# Changing an antibody's contacts with a bacterial integrase

The target is a site-specific integrase from Gammaproteobacteria, possibly just one domain of it: MASMFLNFVREFMTTRRYARRTIDTYEHWIRFYILYHGKKHPSQMAEPEVEAFLSYLSNQRNVAVKTQATALNALALFIPAYYSAPVILGNALS

The starting binder is an antibody Fv with these heavy and light variable domains: VH: QVQLKQSGPGLVQPGGSLSITCTVSGFILEDSAIHWVRQSPGKGLEWLGVIYINEKNSYNTPFTSRLSINKDNSKSQVFFKMNSLQSNDTAIYYCARDSFSDDFTMNYWGQGTLVTVSA VL: DIQMTQSPVILSVSPGERVSFSCRASQSIYEDLHWYQQRTNGSPRLLIKYVSTLESGIPSRFSGSGSGTDFTLSINSVESEDIADYYCQQDLSTPYTFGAGTKLELK

In silico complex, binder last:
């Protein structure tokens, strides 16, 4: 299931002419998010899973705020509830 | 170069406990999930469980009550513990790496640990 | 749990022959099917991931095909180093499960 989802993401972004570096970057964060949650299918994950992952990046991995915003942007492409929540991202990162 | 090195063979009495340490090198443990698989003549290859990046576990149902997998990212070590062993638990036990950068597959395996439960 | 059934139990072939290994899943596993090789006294070695993608370092004589419930591993021209047991494995859902294996031996 995860492999089919990632193939869909890559094809979706390619068809919309995203730069290859952007596709690779988004795929990196989506893969990390999926493995962080035990390879749970993305369709079974929502806001709580995104918040837990972003808090992990902030608190355990010391990921820069700009990089965490990139991770959120990647996830928001396929989890639309978070695509307009930069304030929530800031609180989860602190 | 990626390596998973397992602690040496064990002899366990019936009802006893098994502890195996999987020490990893050539990659960052925190970036990976570590699976445990055993192999016996009676049941072949049998997936036992996994510890994920978030340190949560998933265990195969028959082992849920007696299996514990933990890790120490700073020591690059994963700890496998199983209790209440019986003769049908005699097997070779493996740890295996699963990384998000390697397409979510068990692509690197330890050398195996032979565990014998004496009757 | 998803059961993986491999056939035959043993394949005996001469060097240079084409050989195929069969794997069937008890329900659709889409493309979440992987093949492993295990030589005597060795650990399992990932050969093919996601049905048809060769793992790095695996010779091109190995190939995989299939979808859904029926999958095939093929060796176009068997070499003596290919003497081993071959296992299929699904990771669609936990518990991950393996087939019982097919032993490849040379005549």

The site is mostly helical. It spans the target's N-terminal residues M1 to L6, a helix running through H28 to H37, the loop at G38 and K39, and a further helical patch at Y56, Q60 and R61. Antibody residues are always marked heavy or light, and unmarked residues belong to the target. Numbering is sequential along each chain and follows no antibody scheme.

All structures and outcomes here come from computation, with nothing measured experimentally. Each design is made from, and compared with, the best one so far, called the reference.

## Heavy Y52W + F104Y

Heavy Y52 in CDR-H2 rests on G38, while heavy F104 in CDR-H3 lies against A2, L6, R31, I34, L35 and K39. What happens when both aromatic side chains grow?

The modelled interface improves greatly, and this design becomes the reference. Heavy W52 now reaches L35 and K39 as well as G38. Heavy Y104 hydrogen-bonds to the R31 backbone but gives up L6, L35 and a backbone hydrogen bond to K39. The broader tryptophan ring plausibly buries more surface, though the two effects cannot be separated.

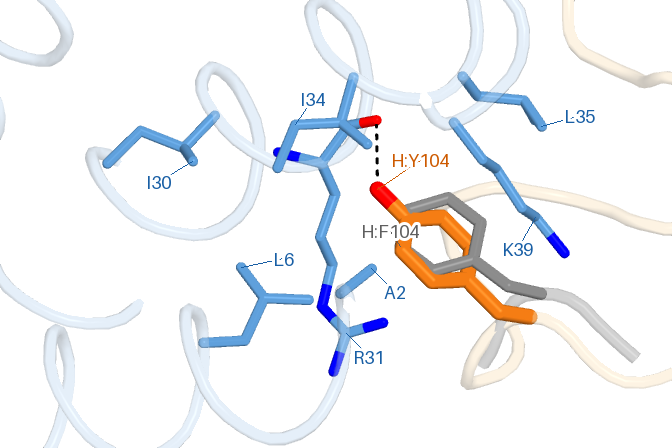
Heavy F104Y among A2, L6, R31, I34, L35 and K39, with the old side chain in gray, the new one in orange and target residues in blue. Each close-up shows one of several predicted models, with close polar atoms joined by dashes; the description keeps to bonds found in a majority of the models.

## Heavy D98E + light L92D

Heavy D98 in CDR-H3 forms a salt bridge with K39, and light L92 in CDR-L3 leans on M1. What comes of lengthening one acid and introducing another?

The modelled interface improves, and both changes carry forward. Heavy E98 keeps the salt bridge and adds packing against L35 and K39, probably through its extra methylene. Light D92 hardly meets M1. Nearby, light D91 gains a salt bridge to K39, while heavy E30 loses its hydrogen bond to Y56.

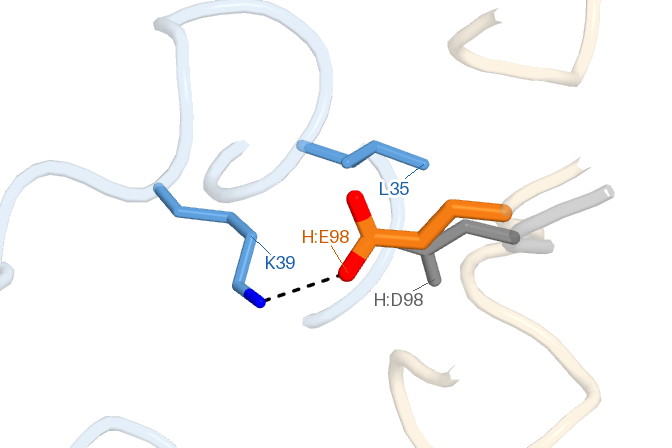
Heavy D98E beside L35 and K39.

## Heavy S99T + Y104F

Heavy S99 only grazes L35, and heavy Y104 hydrogen-bonds to the R31 backbone from its place beside I34 and L35. How does the design fare with an added methyl at the first and no hydroxyl at the second?

Again the modelled interface improves, making this the new reference. Heavy F104 loses that hydrogen bond but regains L6, while heavy T99 stays marginal. This greasy pocket may suit a plain ring better, which would also point to heavy W52 as the source of the first gain. Neither change is tested alone, however.

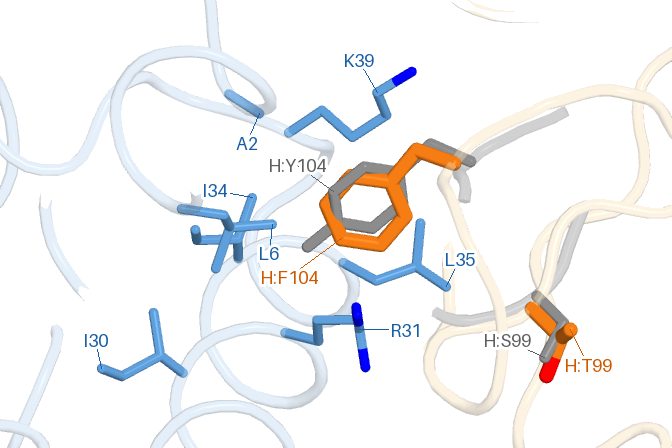
Heavy Y104F + S99T, shown with A2, L6, R31, I34, L35 and K39.

## Heavy A33F + N54W

Heavy A33 in CDR-H1 touches L35, and heavy N54 in CDR-H2 lies against Y36 and hydrogen-bonds to its backbone. How do large rings behave at these positions?

The modelled interface deteriorates sharply, and the reference stands. No reliable bound arrangement emerges, so there are no new contacts to read. Crowding against the helix is a reasonable guess for either ring.

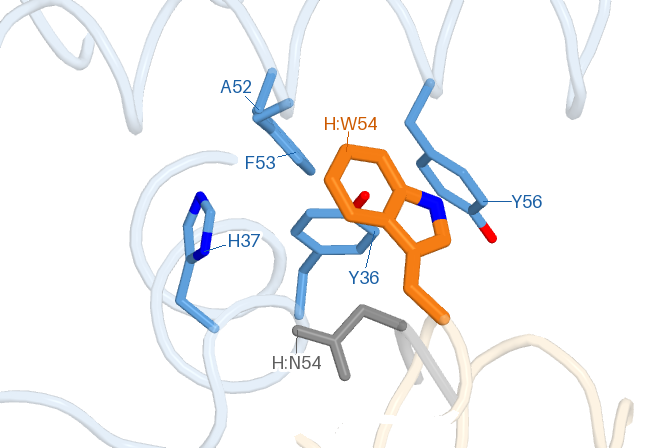
Heavy N54W laid onto the reference pose, near Y36, H37 and Y56.

## Light Y50I + Y96H

Light Y50 in CDR-L2 covers S3, and light Y96 in CDR-L3 hydrogen-bonds to K39. What follows from replacing both tyrosines?

The modelled interface holds about level, so the reference is kept. Both new side chains make only glancing contact with those partners. The tyrosines seem to contribute little, perhaps because K39 still has acidic partners.

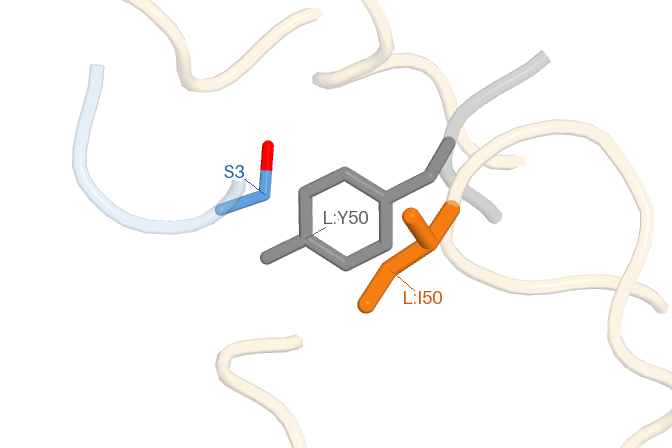
Light Y50I next to S3.

## Light D32N + Y50F

Light D32 in CDR-L1 hydrogen-bonds to S3 and the M1 backbone, and light Y50 rests on S3. What is the effect of removing a charge and a hydroxyl?

Little changes in the modelled interface, and neither change is kept. Light N32 retains the bond to S3 but not to M1, and light F50 still covers S3. Neither the charge nor the hydroxyl appears essential.

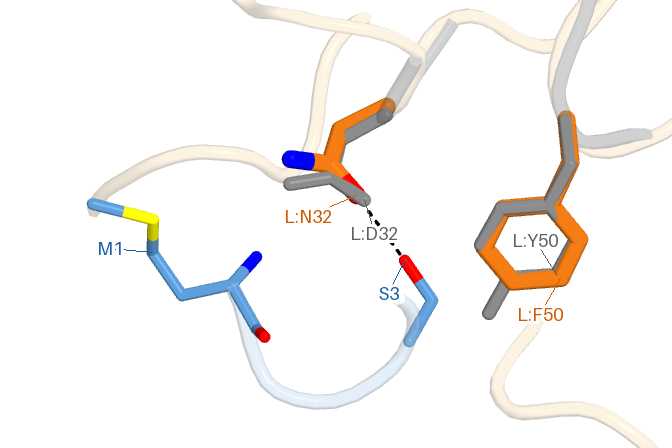
Light D32N + Y50F beside M1 and S3.

## Heavy D31N + A33S

Heavy D31 in CDR-H1 forms a salt bridge with R61, and heavy A33 contacts L35. How do an amide and a small polar residue compare?

The modelled interface is essentially unchanged, and the reference stays. Heavy N31 hydrogen-bonds to R61, while heavy S33 only brushes L35. A neutral partner may suffice because heavy E30 offers R61 another acid.

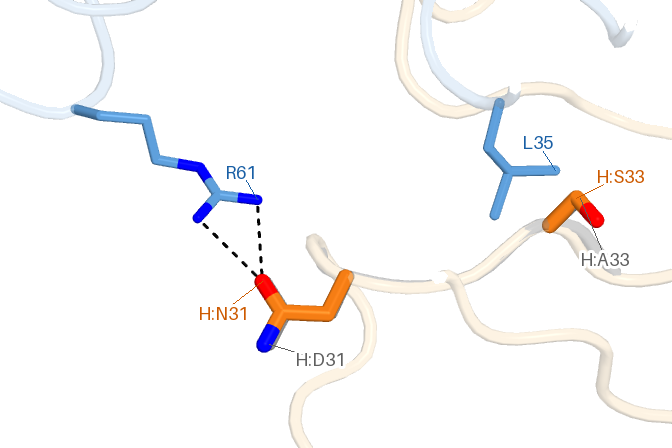
Heavy D31N + A33S with L35 and R61.

## Heavy E98A + F104Y

Heavy E98 pairs with K39 and lies against L35, while heavy F104 fills the neighbouring pocket. What if the acid is cut back and the hydroxyl returns?

A large deterioration of the modelled interface follows, with no dependable pose, and the design is dropped. Since earlier references accommodate heavy Y104, losing the glutamate's charge and packing is the likelier cause.

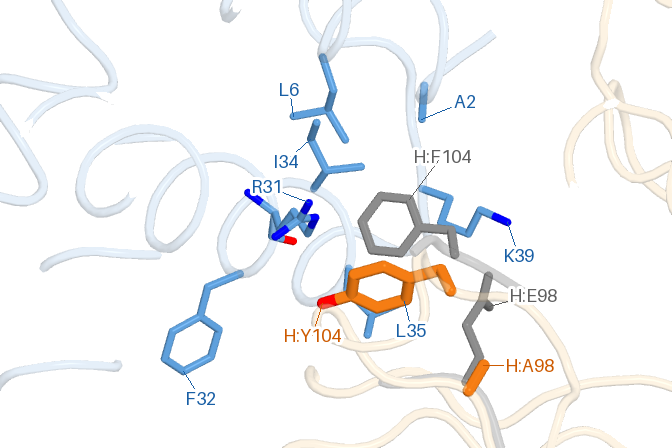
Heavy F104Y + E98A laid onto the reference pose, among A2, L6, R31, I34, L35 and K39.

## Heavy E98D + D103N

Heavy E98 contacts L35 and K39. Heavy D103, paired with R31 in the starting design, has no steady partner in the reference. What do a shorter acid and a neutral amide do?

The modelled interface deteriorates greatly, leaving the reference in place. Heavy D98 keeps the salt bridge but loses the packing, light Y96 lets go of K39, and heavy N103 finds no steady partner. Reach probably matters at heavy 98, yet early designs tolerate aspartate there, so the contacts do not fully explain a drop this large.

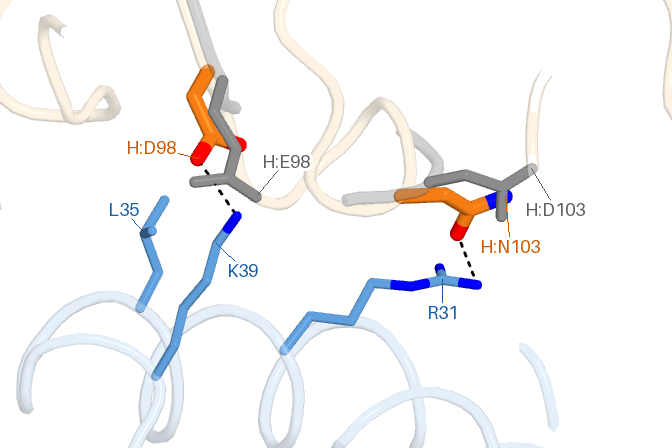
Heavy E98D + D103N near R31, L35 and K39.

## Heavy I53V + D102E

Heavy I53 in CDR-H2 nestles against F32, L35, Y36 and Y56, whereas heavy D102 in CDR-H3 merely skims R31. What results from shortening one and lengthening the other?

The modelled interface stays much the same, as does the choice of reference. Heavy V53 keeps L35 and Y36 but no longer reaches F32 or Y56, and heavy E102 remains peripheral. A new backbone hydrogen bond between heavy N54 and Y36 may offset the lost packing.

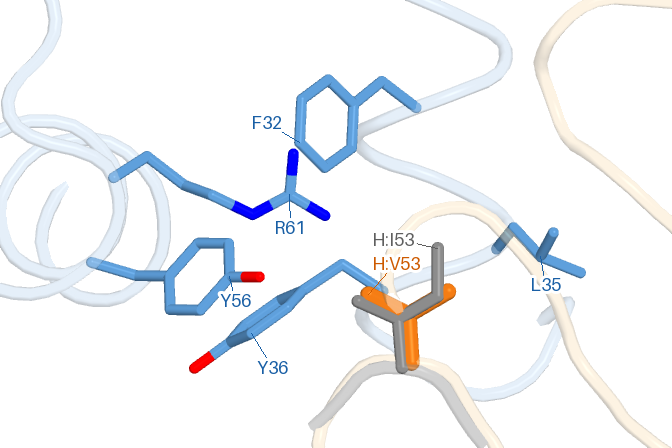
Heavy I53V facing F32, L35, Y36 and Y56.

## Heavy N54I + F100L

Heavy N54 hydrogen-bonds to the Y36 backbone, and heavy F100 in CDR-H3 spreads over H28, R31, F32 and L35. How do aliphatic replacements perform?

Here the modelled interface deteriorates steeply, and both changes are discarded. Heavy I54 touches Y36 without the hydrogen bond, heavy L100 misses H28 and R31, and heavy I53 slips off Y36 and Y56. Either the lost polar anchor or the lost flat ring could be responsible.

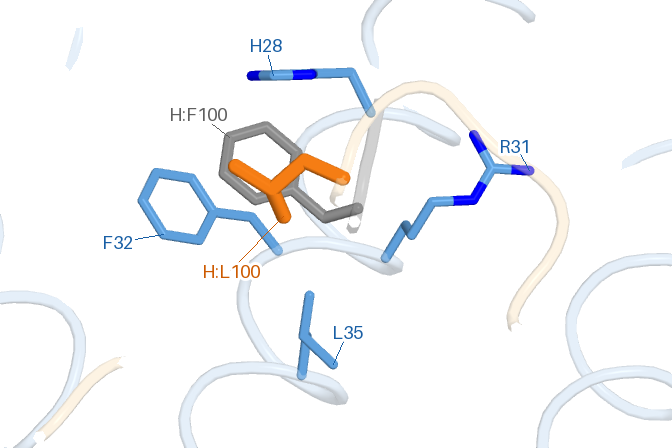
Heavy F100L against H28, R31, F32 and L35.

## Heavy E30L + E98Q

Heavy E30 in CDR-H1 meets R61 through a salt bridge, packing and a backbone hydrogen bond, while heavy E98 pairs with K39. What happens when both become neutral?

The modelled interface deteriorates markedly, so the reference remains. Heavy L30 settles against Y56 and R61, and heavy Q98 keeps L35 but loses K39. Glutamine is about as long as glutamate, which suggests that charge matters, although both salt bridges vanish together.

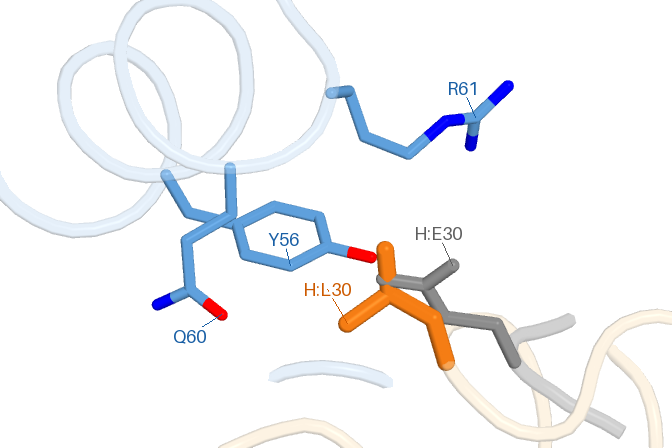
Heavy E30L near Y56, Q60 and R61.

## Heavy A33P + F100R

Heavy A33 touches L35, and heavy F100 covers H28, R31, F32 and L35. How does the site respond to proline and arginine?

The design is set aside, as the modelled interface deteriorates severely. Heavy P33 still meets L35. Heavy R100 keeps F32 and L35 but loses H28 and R31, and it brings positive charge close to R61. Repulsion and poorer coverage are likely causes, though proline may also strain its loop.

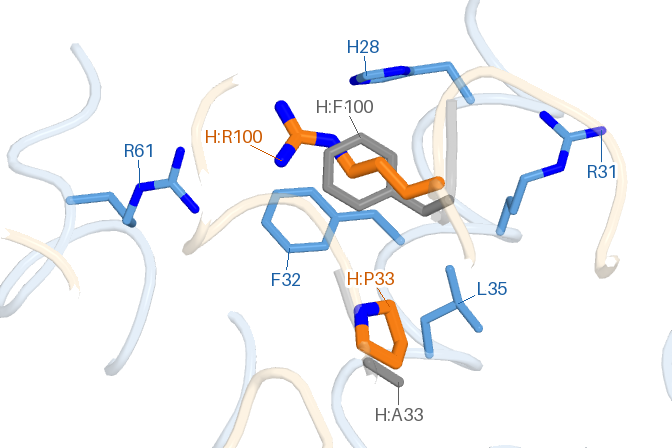
Heavy F100R + A33P with H28, R31, F32, L35 and R61.

## Heavy E30K + E98K

Heavy E30 and heavy E98 form salt bridges with R61 and K39, respectively. What does reversing both charges do?

The modelled interface deteriorates drastically, and the reference is retained. No convincing pose is found. Presumably each lysine would face a positive residue, turning attraction into repulsion.

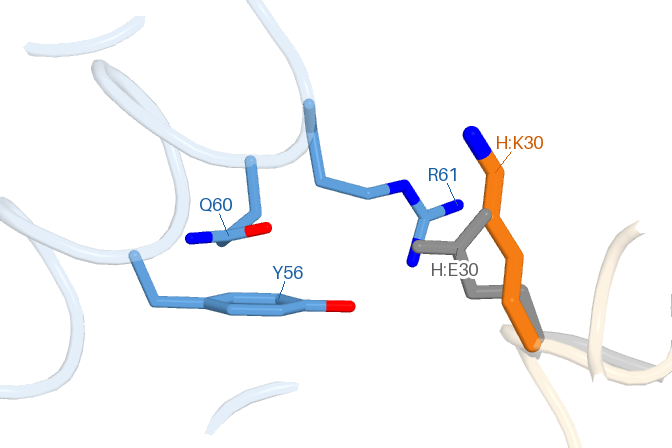
Heavy E30K laid onto the reference pose, beside Y56, Q60 and R61.

## Heavy W52Q + E98W

Heavy W52 lies across L35, G38 and K39, and heavy E98 also contacts L35 and K39. What if the tryptophan moves from one position to the other?

There is a large deterioration in the modelled interface, and the reference holds. The antibody has no trustworthy placement. The changes probably strip K39 of both its aromatic cover and an acidic partner, while adding bulk where it may not fit.

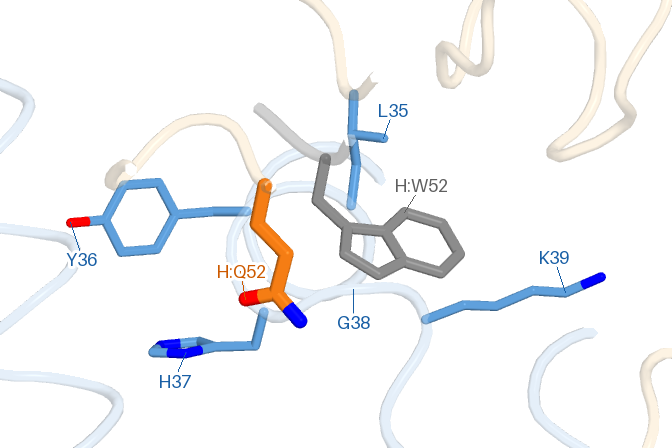
Heavy W52Q beside L35, G38 and K39.

## Heavy F100W + light D92E

Heavy F100 lies on H28, R31, F32 and L35, and light D92 by now hydrogen-bonds to the M1 backbone. What comes of enlarging each while keeping its character?

The modelled interface deteriorates, and the changes are not adopted. Heavy W100 keeps the same partners and adds a backbone hydrogen bond to R31, while light E92 keeps its bond and packs against M1. These local contacts do not explain the result. Elsewhere, heavy A33 leaves L35 and heavy E30 loses its backbone bond to R61, hinting at a poorer overall fit.

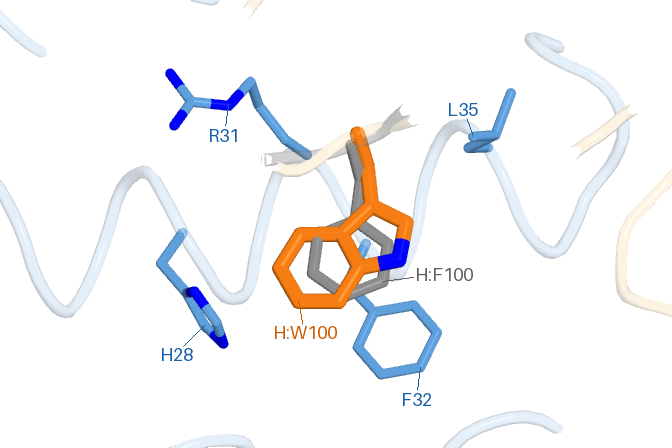
Heavy F100W over H28, R31, F32 and L35.

## Heavy D31F + I53Y

Heavy D31 pairs with R61, and heavy I53 contacts F32, L35, Y36 and Y56. How do aromatic rings fare here?

The modelled interface deteriorates substantially, so the reference is unchanged. The antibody shifts: heavy F31 lands on Y56 and Q60, heavy Y53 loses Y56, and heavy E30 gives up packing and its backbone bond with R61. Since the neutral heavy N31 is tolerated, bulk seems a likelier cause than lost charge.

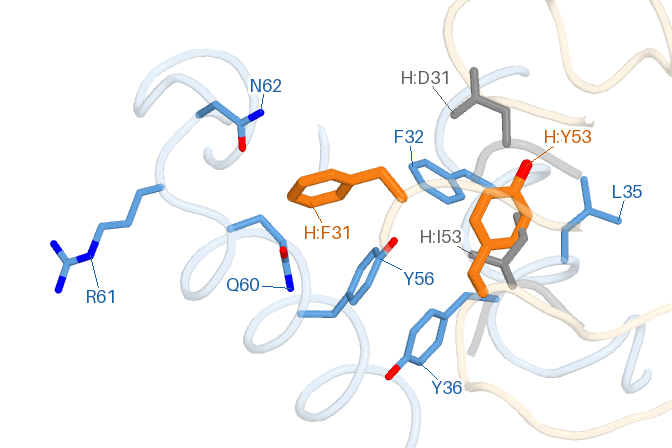
Heavy I53Y + D31F among F32, L35, Y36, Y56, Q60 and R61.

## The resulting design

The best design overall is the third, carrying heavy Y52W + D98E + S99T and light L92D: VH: QVQLKQSGPGLVQPGGSLSITCTVSGFILEDSAIHWVRQSPGKGLEWLGVIWINEKNSYNTPFTSRLSINKDNSKSQVFFKMNSLQSNDTAIYYCARETFSDDFTMNYWGQGTLVTVSA VL: DIQMTQSPVILSVSPGERVSFSCRASQSIYEDLHWYQQRTNGSPRLLIKYVSTLESGIPSRFSGSGSGTDFTLSINSVESEDIADYYCQQDDSTPYTFGAGTKLELK

Its modelled interface is greatly improved over the start and is predicted with confidence.

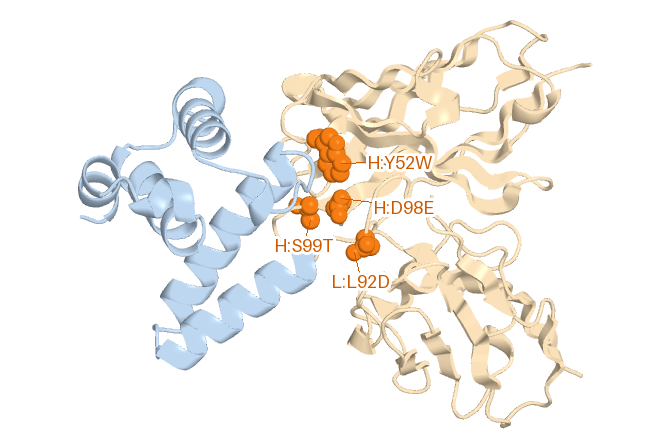
The whole final complex, with the target in pale blue, the binder in pale orange and side chains that differ from the start as orange spheres.

## What this target wants from a binder

The predictions favor a heavy chain that covers the hydrophobic surface around L35 and supplies acids to K39 and R61. Because changes come in pairs, individual preferences remain inferences.

Heavy 98 does best as glutamate, which offers K39 both charge and reach. The favored aromatics are tryptophan at heavy 52, over G38 and K39, and phenylalanine at heavy 100 and 104, along the R31 to L35 stretch. Heavy 53 suits a branched aliphatic residue, heavy 33 alanine or serine, and heavy 54 an asparagine bonded to the Y36 backbone. Near R61, the models favor glutamate at heavy 30 and aspartate or asparagine at heavy 31. Light 32, 50 and 96 appear more forgiving.

The predictions argue against positive charge facing K39 or R61, shortening or neutralizing heavy E98, replacing heavy F100, and placing bulky rings at heavy 31, 33, 53 or 54.